The surface this binder covers on a Pseudomonadota fluoroacetate dehalogenase combines a strand edge, a largely nonpolar helical face beside it, and a patch of aromatic and charged side chains. The 63-residue minibinder meets it with a strand, helices and loops.

Target sequence: MTAVLGSPSFGFRSPDAVLGMMLLDIAPTLAMYRQTNEAFARAYWHWFTLIRPTPFPETLIESDPELYLRSVMGARSAGMKPFTPEVLAEYQRCLSLPGTAYGICEDYRASAGIDLEHDEEDIRQGNHLTCPLMALWGKNGAIEQCFEPLNEWKKVAAQVEGKAMPSGHYIAEEVPELLIAEALSFFSSINDL

Starting binder: MLKIIIKHAPNFSKEVFEKMGEKLKEKLKDRFDVESVVVFSKDIPPDGIIIALVKDGAEDVFN

The two are predicted to dock like this:
């Protein structure tokens, strides 16, 4: 089962092999589902739609991939501004490939199902990610509005730092040079084990 | 030698992560226990991105 979204259980499978992680605009998935409010549900409607049984959400995606894309992407704080027609065409092409919509929905179903069960068990057992984490999120996005991402990551990880970036959800597209600077600083500071 | 591995469904910001990886390669050139930088996102469009510094075949943990 692939770890998707903000599930920390992937780190417990190979704890010595991951030296550090940066997490862009996501809080732990368990926290996001358990602390759902109206603002989060409006902005992240797909987290609740894509987990419905096959074939309903797949049909929504496949019937009009461009409309689906604009509905998800355009609800973010930067609107469509970070994206060119060429990027949108490529996303639409990929969404139209046979099996892609099913695979996406299966990833969300796992994130809302088995991943949460694993994460709850890890919390109950007191398990923590041991590598350094840096959480970066968009100041103008839903993670900032709805959650306390540092507090949530600290519940499942021993070493957490991070901050809000001057962007919306799409940090790499909106503030690429700032992201690179943070990555260089963070990863250069990690000691060998 | 640091390897740069980008695992994503269509991520148009591939150039950003490649530039980041090349700069990390230079900055970490004296760290021989570091094998790769993995950039993982599985969604279209991505809802979150994980950037991980790894020792060996750990990039498969995201698959």
């Amino acid at each position: 089962m692939t770890a998707v979204l903000g599930s920390p259980s992937f780190g417990f499978r190979s704890p010595d092999a991951v030296l550090g992680m940066m997490l862009l605009d996501i809080a732990p998935t368990l926290a996001m589902y358990r602390q759902t409010n109206e603002a989060f549900a409006r902005a992240y409607w797909h987290w609740f739609t894509l987990i419905r049984p096959t074939p309903f959400p797949e049909t929504l995606i496949e019937s009009d991939p461009e409309l689906y894309l604009r509905s998800v992407m355009g609800a973010r704080s930067a609107g469509m501004k970070p994206f060119t027609p060429e990027v949108l065409a490529e996303y639409q092409r990929c969404l139209s490939l046979p099996g892609t919509a099913y695979g996406i929905c299966e990833d969300y179903r796992a994130s809302a199902g088995i991943d949460l069960e694993h994460d709850e068990e890890d919390i109950r057992q007191g398990n923590h990610l041991t590598c350094p984490l840096m959480a970066l999120w968009g100041k103008n996005g839903a993670i900032e509005q709805c959650f306390e991402p540092l507090n949530e990551w600290k519940k499942v990880a021993a070493q957490v730092e991070g901050k809000a970036m001057p962007s919306g959800h799409y940090i790499a597209e909106e503030v690429p040079e700032l992201l690179i600077a943070e990555a260089l600083s963070f990863f250069s500071s990690i000691n060998d084990l | 030698m640091l390897k740069i591995i980008i695992k994503h469904a269509p991520n148009f910001s591939k150039e950003v992560f490649e530039k980041m990886g090349e700069k990390l390669k230079e900055k970490l050139k004296d760290r021989f226990d570091v094998e790769s930088v993995v950039v993982f996102s599985k969604d279209i469009p991505p809802d979150g991105i994980i950037i991980a510094l790894v020792k060996d075949g750990a990039e498969d943990v995201f698959n």

Every structure and every statement about binding here is computed, not measured. Each candidate is compared with the parent sequence, the best design so far. Swapped residues always belong to the binder, and the partners they contact to the target.

With alanine in place of both Val16 and Leu24, predicted affinity goes down. Val16 rests against the target's Pro176 and Ile180, and Leu24 against Leu184 and Phe187. The alanines only graze this face, suggesting that the binder's first helix needs longer side chains to reach it.

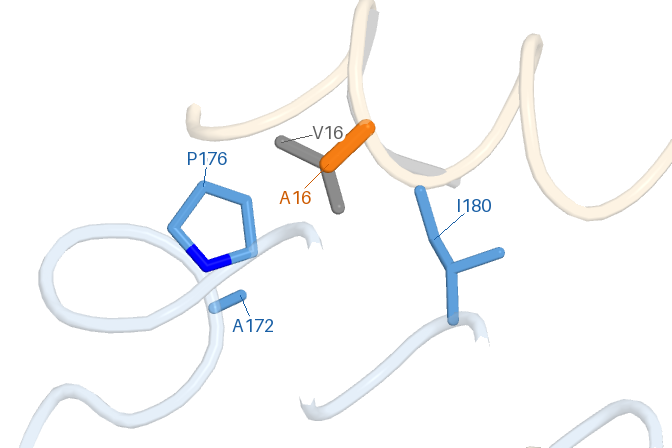
Alanine in place of Val16 near target Ala172, Pro176 and Ile180, with the old side chain gray, the new one orange and target residues blue. The close-ups each come from a single predicted structure, whose polar contacts are dashed; the description keeps to bonds found in a majority of the models.

The candidate bearing glutamine in place of Asp47 and valine in place of Leu53 is predicted to perform about like the parent sequence, which stays. Glutamine keeps a hydrogen bond to target Trp47 but loses those to His46 and Tyr108, along with the Arg76 salt bridge. Valine preserves the strand pairing and contact with Leu19 and Phe187. The contacts do not explain why the polar losses cost so little.

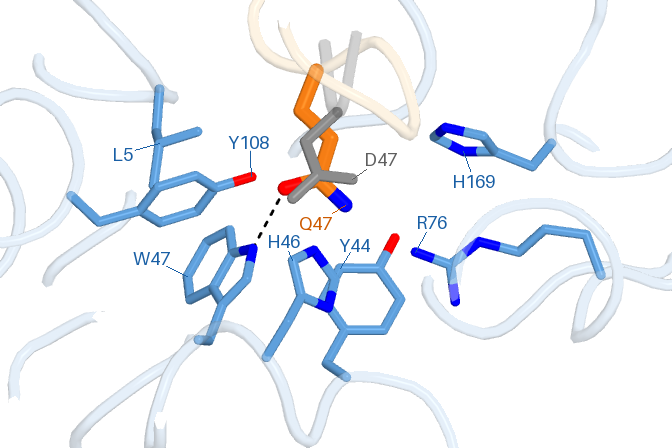
Glutamine in place of Asp47, with target His46, Trp47, Arg76 and Tyr108.

It would seem that valine in place of Ile49 and leucine in place of Val61 leave predicted affinity higher. Position 49, on the binder's strand, still pairs with target Leu24. In the second helix, the longer leucine settles against target Phe10, which valine only brushes, a plausible source of the gain. Both swaps are carried forward.

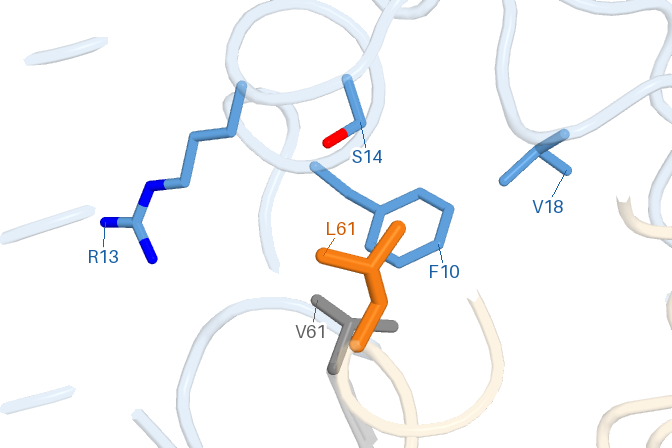
Leucine in place of Val61, with target Phe10 and Arg13.

Per the model, glutamate in place of Asn11, leucine in place of Phe17 and tyrosine in place of Phe32 together enhance recognition of the target. Glu11, in a loop, stays against Met73 and trades a hydrogen bond to Tyr170 for a backbone one to Tyr91. Leu17 loosens contact with Ala172, while Tyr32 gains a hydrogen bond to the Phe187 backbone, something phenylalanine's ring cannot offer. Their separate effects are unknown, and all three enter the parent sequence.

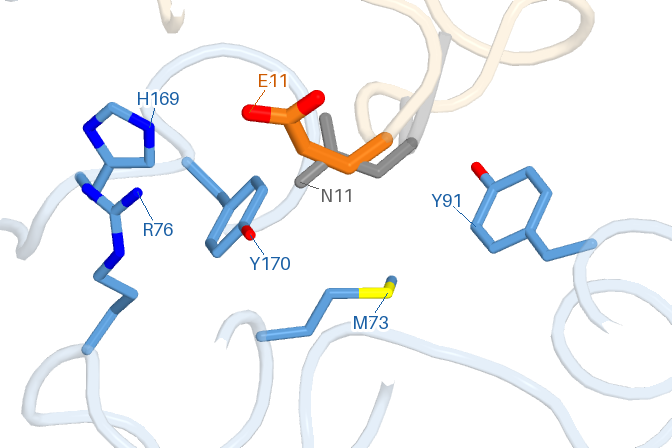
Glutamate in place of Asn11, with target Met73, Tyr91 and Tyr170.

As far as predicted binding goes, lysine in place of Pro10 with leucine in place of Ile51 is highly detrimental. Leu51 adds strand contacts with Met22 and Leu24, but Lys10 finds no partner and the binder shifts, bringing its Glu11 near the like charge of target Glu90. Proline, though scarcely in contact itself, may hold this loop in shape.

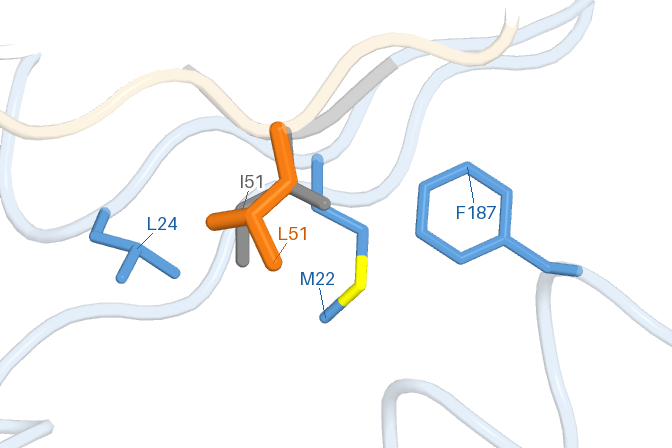
Leucine in place of Ile51, with target Met22, Leu24 and Phe187.

Leucine in place of Phe12 and glycine in place of Ala52 rank far below the parent sequence in the prediction. The binder moves, and loop position 12 leaves His169 and Tyr170 for Phe83, Tyr91 and Glu173. Glycine gives up alanine's hold on Met21, and its flexibility may also weaken the strand.

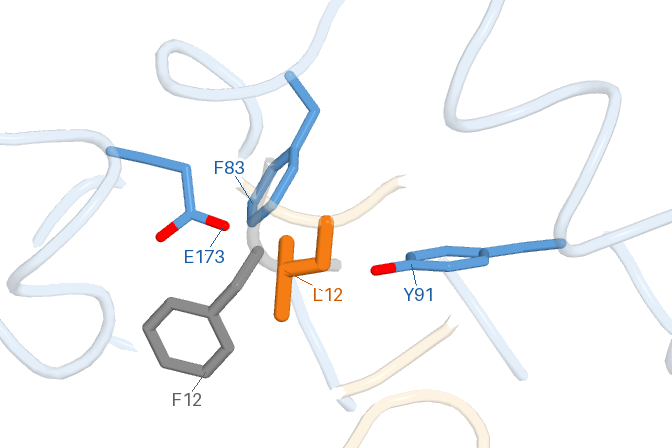
Leucine in place of Phe12, with the old binder laid onto the new pose, near target Phe83, Tyr91 and Glu173.

With aspartate in place of Tyr32, asparagine in place of Leu53 and phenylalanine in place of Leu61, predicted affinity drops sharply. Asp32 loses the bond to Phe187, and Phe61 touches more of the target but loses a backbone bond to Gly6 as the binder shifts. Asn53 keeps its partners, yet sets a polar amide against Leu19 and Phe187, probably a poorer match than leucine or valine.

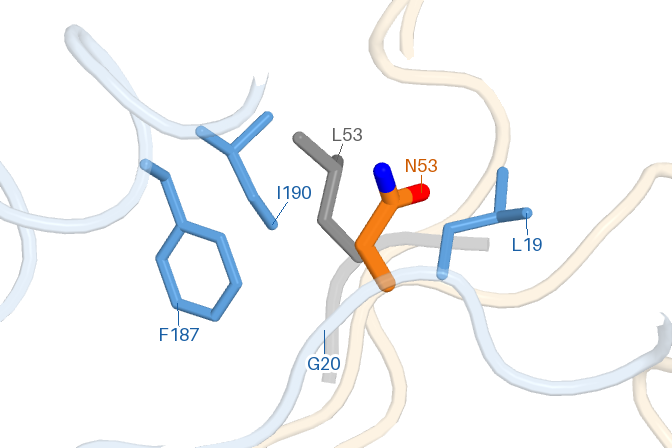
Asparagine in place of Leu53, with target Leu19, Gly20 and Phe187.

The binder bearing isoleucine in place of both Leu2 and Leu61, plus alanine in place of Pro46, is predicted to underperform the parent sequence. Ile2 still meets Leu19, and Ile61 keeps Phe10 but not the Gly6 bond. Pro46 nestles among target Trp47, Tyr108 and Ser111, whereas alanine lies against Ile26, so this loop may have lost its seat.

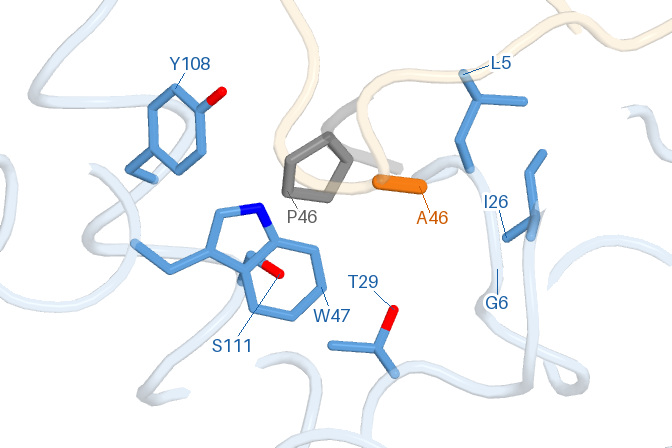
Alanine in place of Pro46, with target Ile26, Trp47, Tyr108 and Ser111.

Glutamine in place of Pro45, with leucine in place of both Ala58 and Phe62, would seem to leave predicted affinity lower. Gln45 adds hydrogen bonds to Thr29 and the Ala27 backbone. In the second helix, however, position 58 lets go of Ala17, and position 62 of Leu5, Val18 and Met21. Those nonpolar losses may outweigh the new bonds.

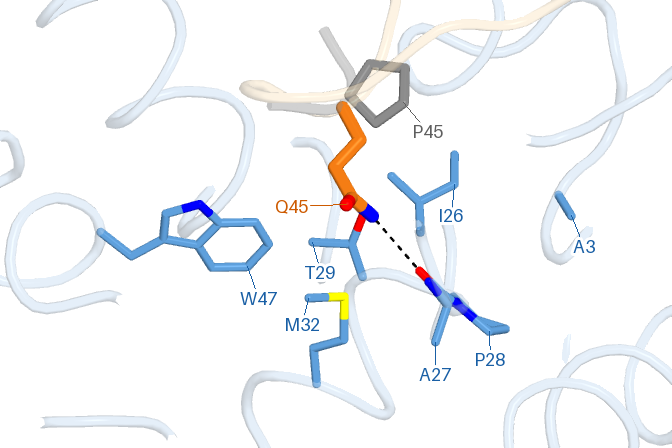
Glutamine in place of Pro45, with target Ile26, Ala27, Thr29 and Trp47.

Per the model, phenylalanine in place of Val49 and histidine in place of Ala52 severely impair recognition. Both keep their strand partners, and Phe49 also reaches Ala172, so the local contacts do not explain the result. The rings may be too bulky, since the binder's Asp43 and Ile44 come away from target Tyr108 and Asp107.

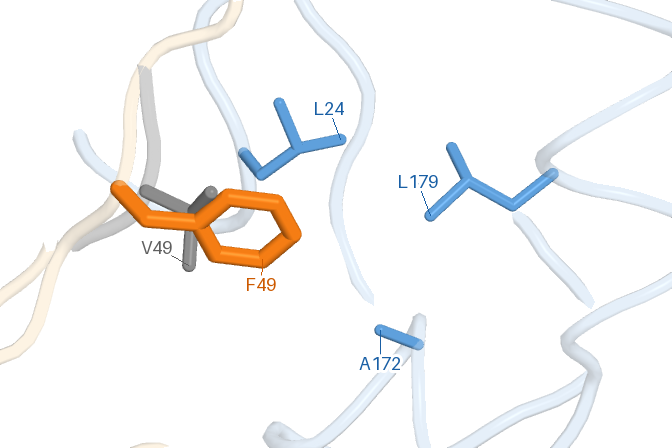
Phenylalanine in place of Val49, with target Leu24, Ala172 and Leu179.

For predicted binding, isoleucine in place of Leu24 with asparagine in place of Asp43 is very harmful. Isoleucine, branched close to the helix backbone, no longer reaches Ala183, and the neutral Asn43 only skims Asp107 and Tyr108. The whole binder shifts, although both swaps look conservative.

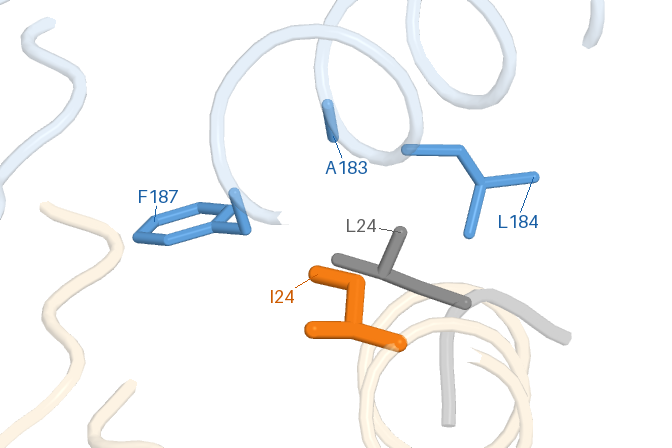
Isoleucine in place of Leu24, with target Ala183, Leu184 and Phe187.

Phenylalanine in place of Leu24 and isoleucine in place of Pro46 are computed to fall far short of the parent sequence. The larger Phe24 loses target Phe187, and Ile46 retains only Tyr108. Both remain nonpolar, which suggests that shape matters at these sites.

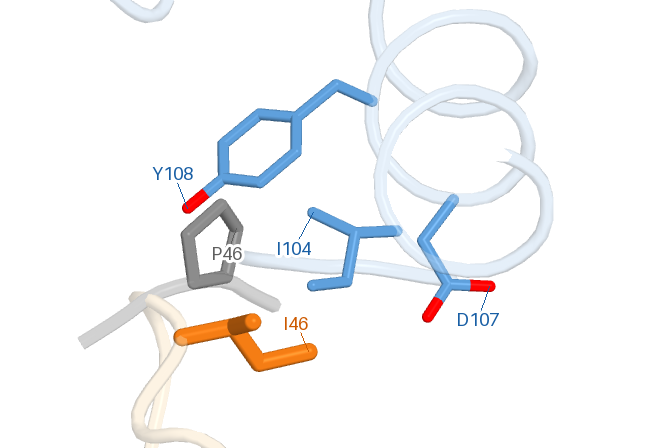
Isoleucine in place of Pro46, with the old binder laid onto the new pose, near target Ile104, Asp107 and Tyr108.

Predicted affinity goes down with serine in place of Tyr32, leucine in place of Pro45 and phenylalanine in place of Asp47. Ser32 and Leu45 make no lasting contact. Phe47 exchanges aspartate's whole polar network for contact with Ile26. The binder's Glu11 picks up target Arg76 and His169, perhaps softening the loss.

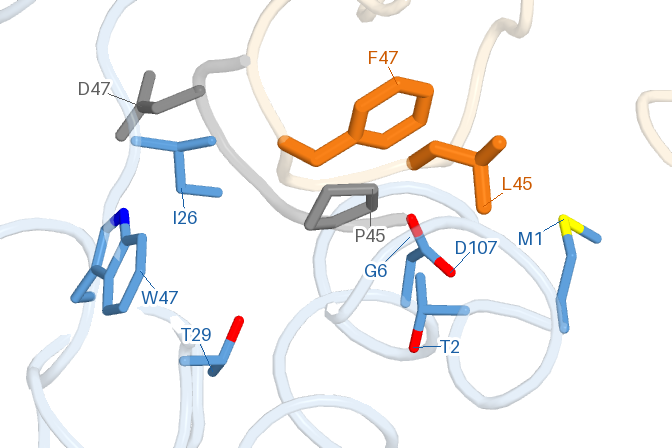
Phenylalanine in place of Asp47 and leucine in place of Pro45, with target Ile26, Thr29 and Trp47.

The candidate bearing leucine in place of both Lys23 and Lys55 does far worse than the parent sequence in the model. Helix position 23 forfeits its salt bridge to Glu177. Strand position 55 keeps its backbone bond to Ala17 but loses Asp16 and Leu19, and the binder shifts. Lysine's reach and charge plausibly suit these acidic neighbors.

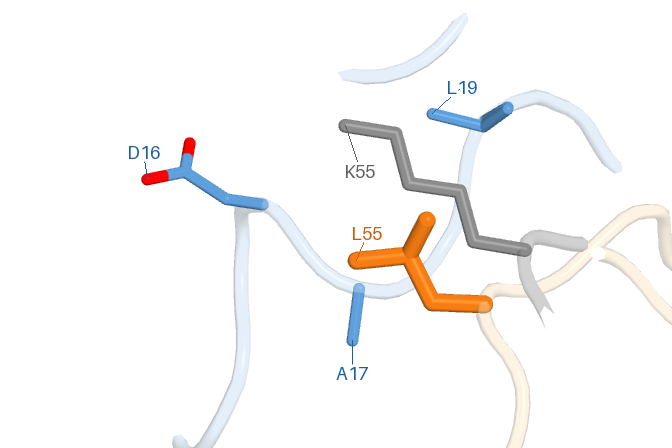
Leucine in place of Lys55, with target Asp16, Ala17 and Leu19.

It would seem that aspartate in place of Leu2 and alanine in place of Asp43 leave predicted affinity much lower. Asp2, on the first strand, abandons the nonpolar Leu19, a poor partner for a charge. Ala43 keeps Tyr108 but loses Asp107, and the binder sits differently.

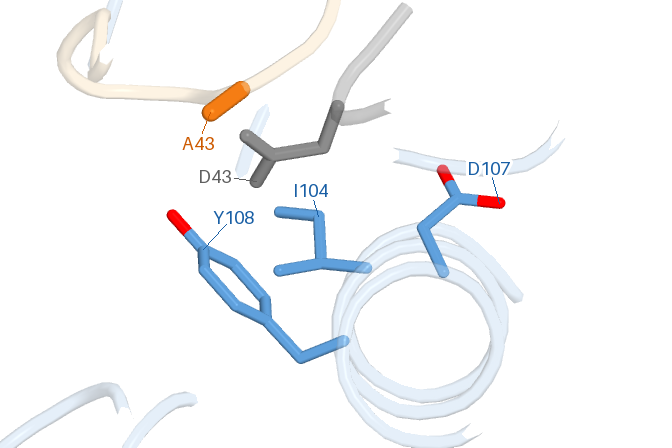
Alanine in place of Asp43, with target Asp107 and Tyr108.

Per the model, tryptophan in place of Tyr32, alanine in place of Pro46 and arginine in place of Val49 greatly impair recognition. Trp32 preserves the bond to Phe187, and Arg49 gains a salt bridge to Glu173. But Ala46 scarcely reaches Tyr108, and the binder shifts, pulling its Phe12 off target His169 and Tyr170. A new ion pair apparently cannot make up for the disturbed fit.

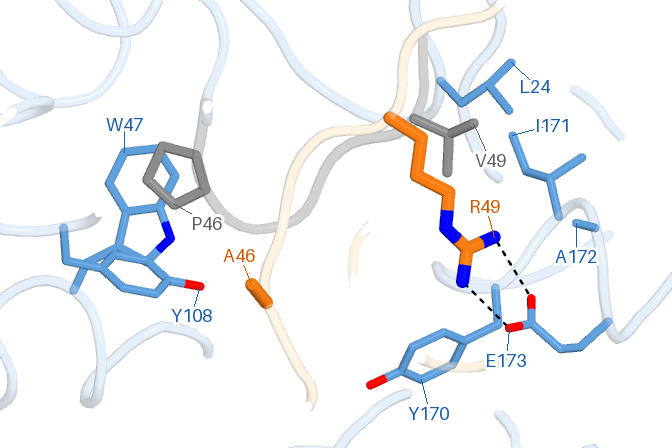
Arginine in place of Val49 and alanine in place of Pro46, with target Leu24, Tyr108, Tyr170 and Glu173.

Where predicted binding is concerned, lysine in place of Arg31, valine in place of Pro46 and aspartate in place of Val54 are strongly detrimental. Lys31 keeps the bonds to the Ser188 and Ile190 backbone. Val46 leaves proline's aromatic partners for Val4, and the charged Asp54 draws back from Val18, making these two the likelier causes.

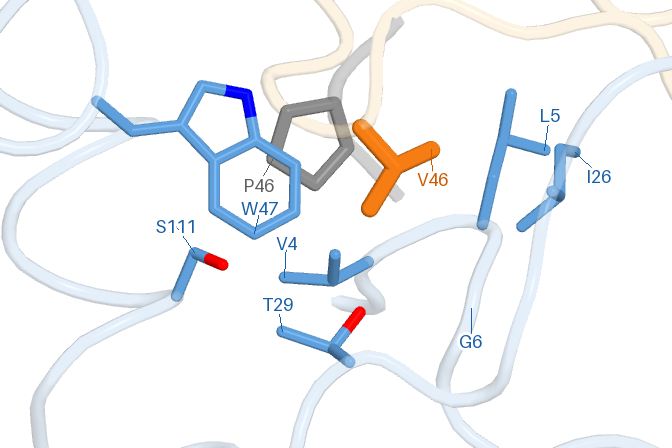
Valine in place of Pro46, with target Val4, Trp47 and Ser111.

The best design is therefore the fourth candidate, carrying Glu11, Leu17, Tyr32, Val49 and Leu61. It is predicted to bind far better than the start, and its interface is modelled with confidence.

Final binder: MLKIIIKHAPEFSKEVLEKMGEKLKEKLKDRYDVESVVVFSKDIPPDGVIIALVKDGAEDLFN

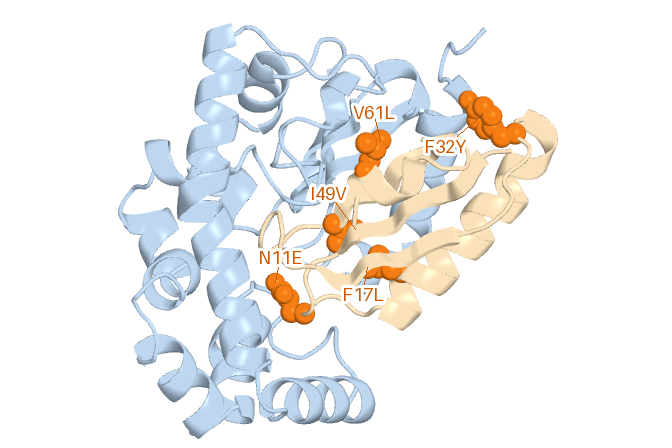
The final complex, with the target pale blue, the binder pale orange and side chains that differ from the start as orange spheres.

Since swaps always come in groups, preferences at single positions are inferences. The predictions favor a binder strand, positions 49 to 55, paired with the target backbone from Ala17 to Leu24. It does best with valine at 49, isoleucine at 51, alanine at 52, leucine or valine at 53, valine at 54 and lysine at 55. Along the target helix from Glu177 to Phe187, they favor binder Val16, Lys23 and Leu24, followed by a hydrogen-bond donor such as Tyr32. Binder Leu2, Leu61 and Phe62 cover the nonpolar patch around target Leu19, Phe10 and Met21.

In the binder's loops, the predictions favor Pro10, Phe12 against target His169 and Tyr170, Asp43 beside target Tyr108, and prolines at 45 and 46. Position 47 appears to want a polar side chain, with glutamine tolerated. They disfavor bulk at 49 and 52, glycine at 52, polar groups at 2, 53 and 54, and replacing Leu24 or Pro46, even with another nonpolar residue.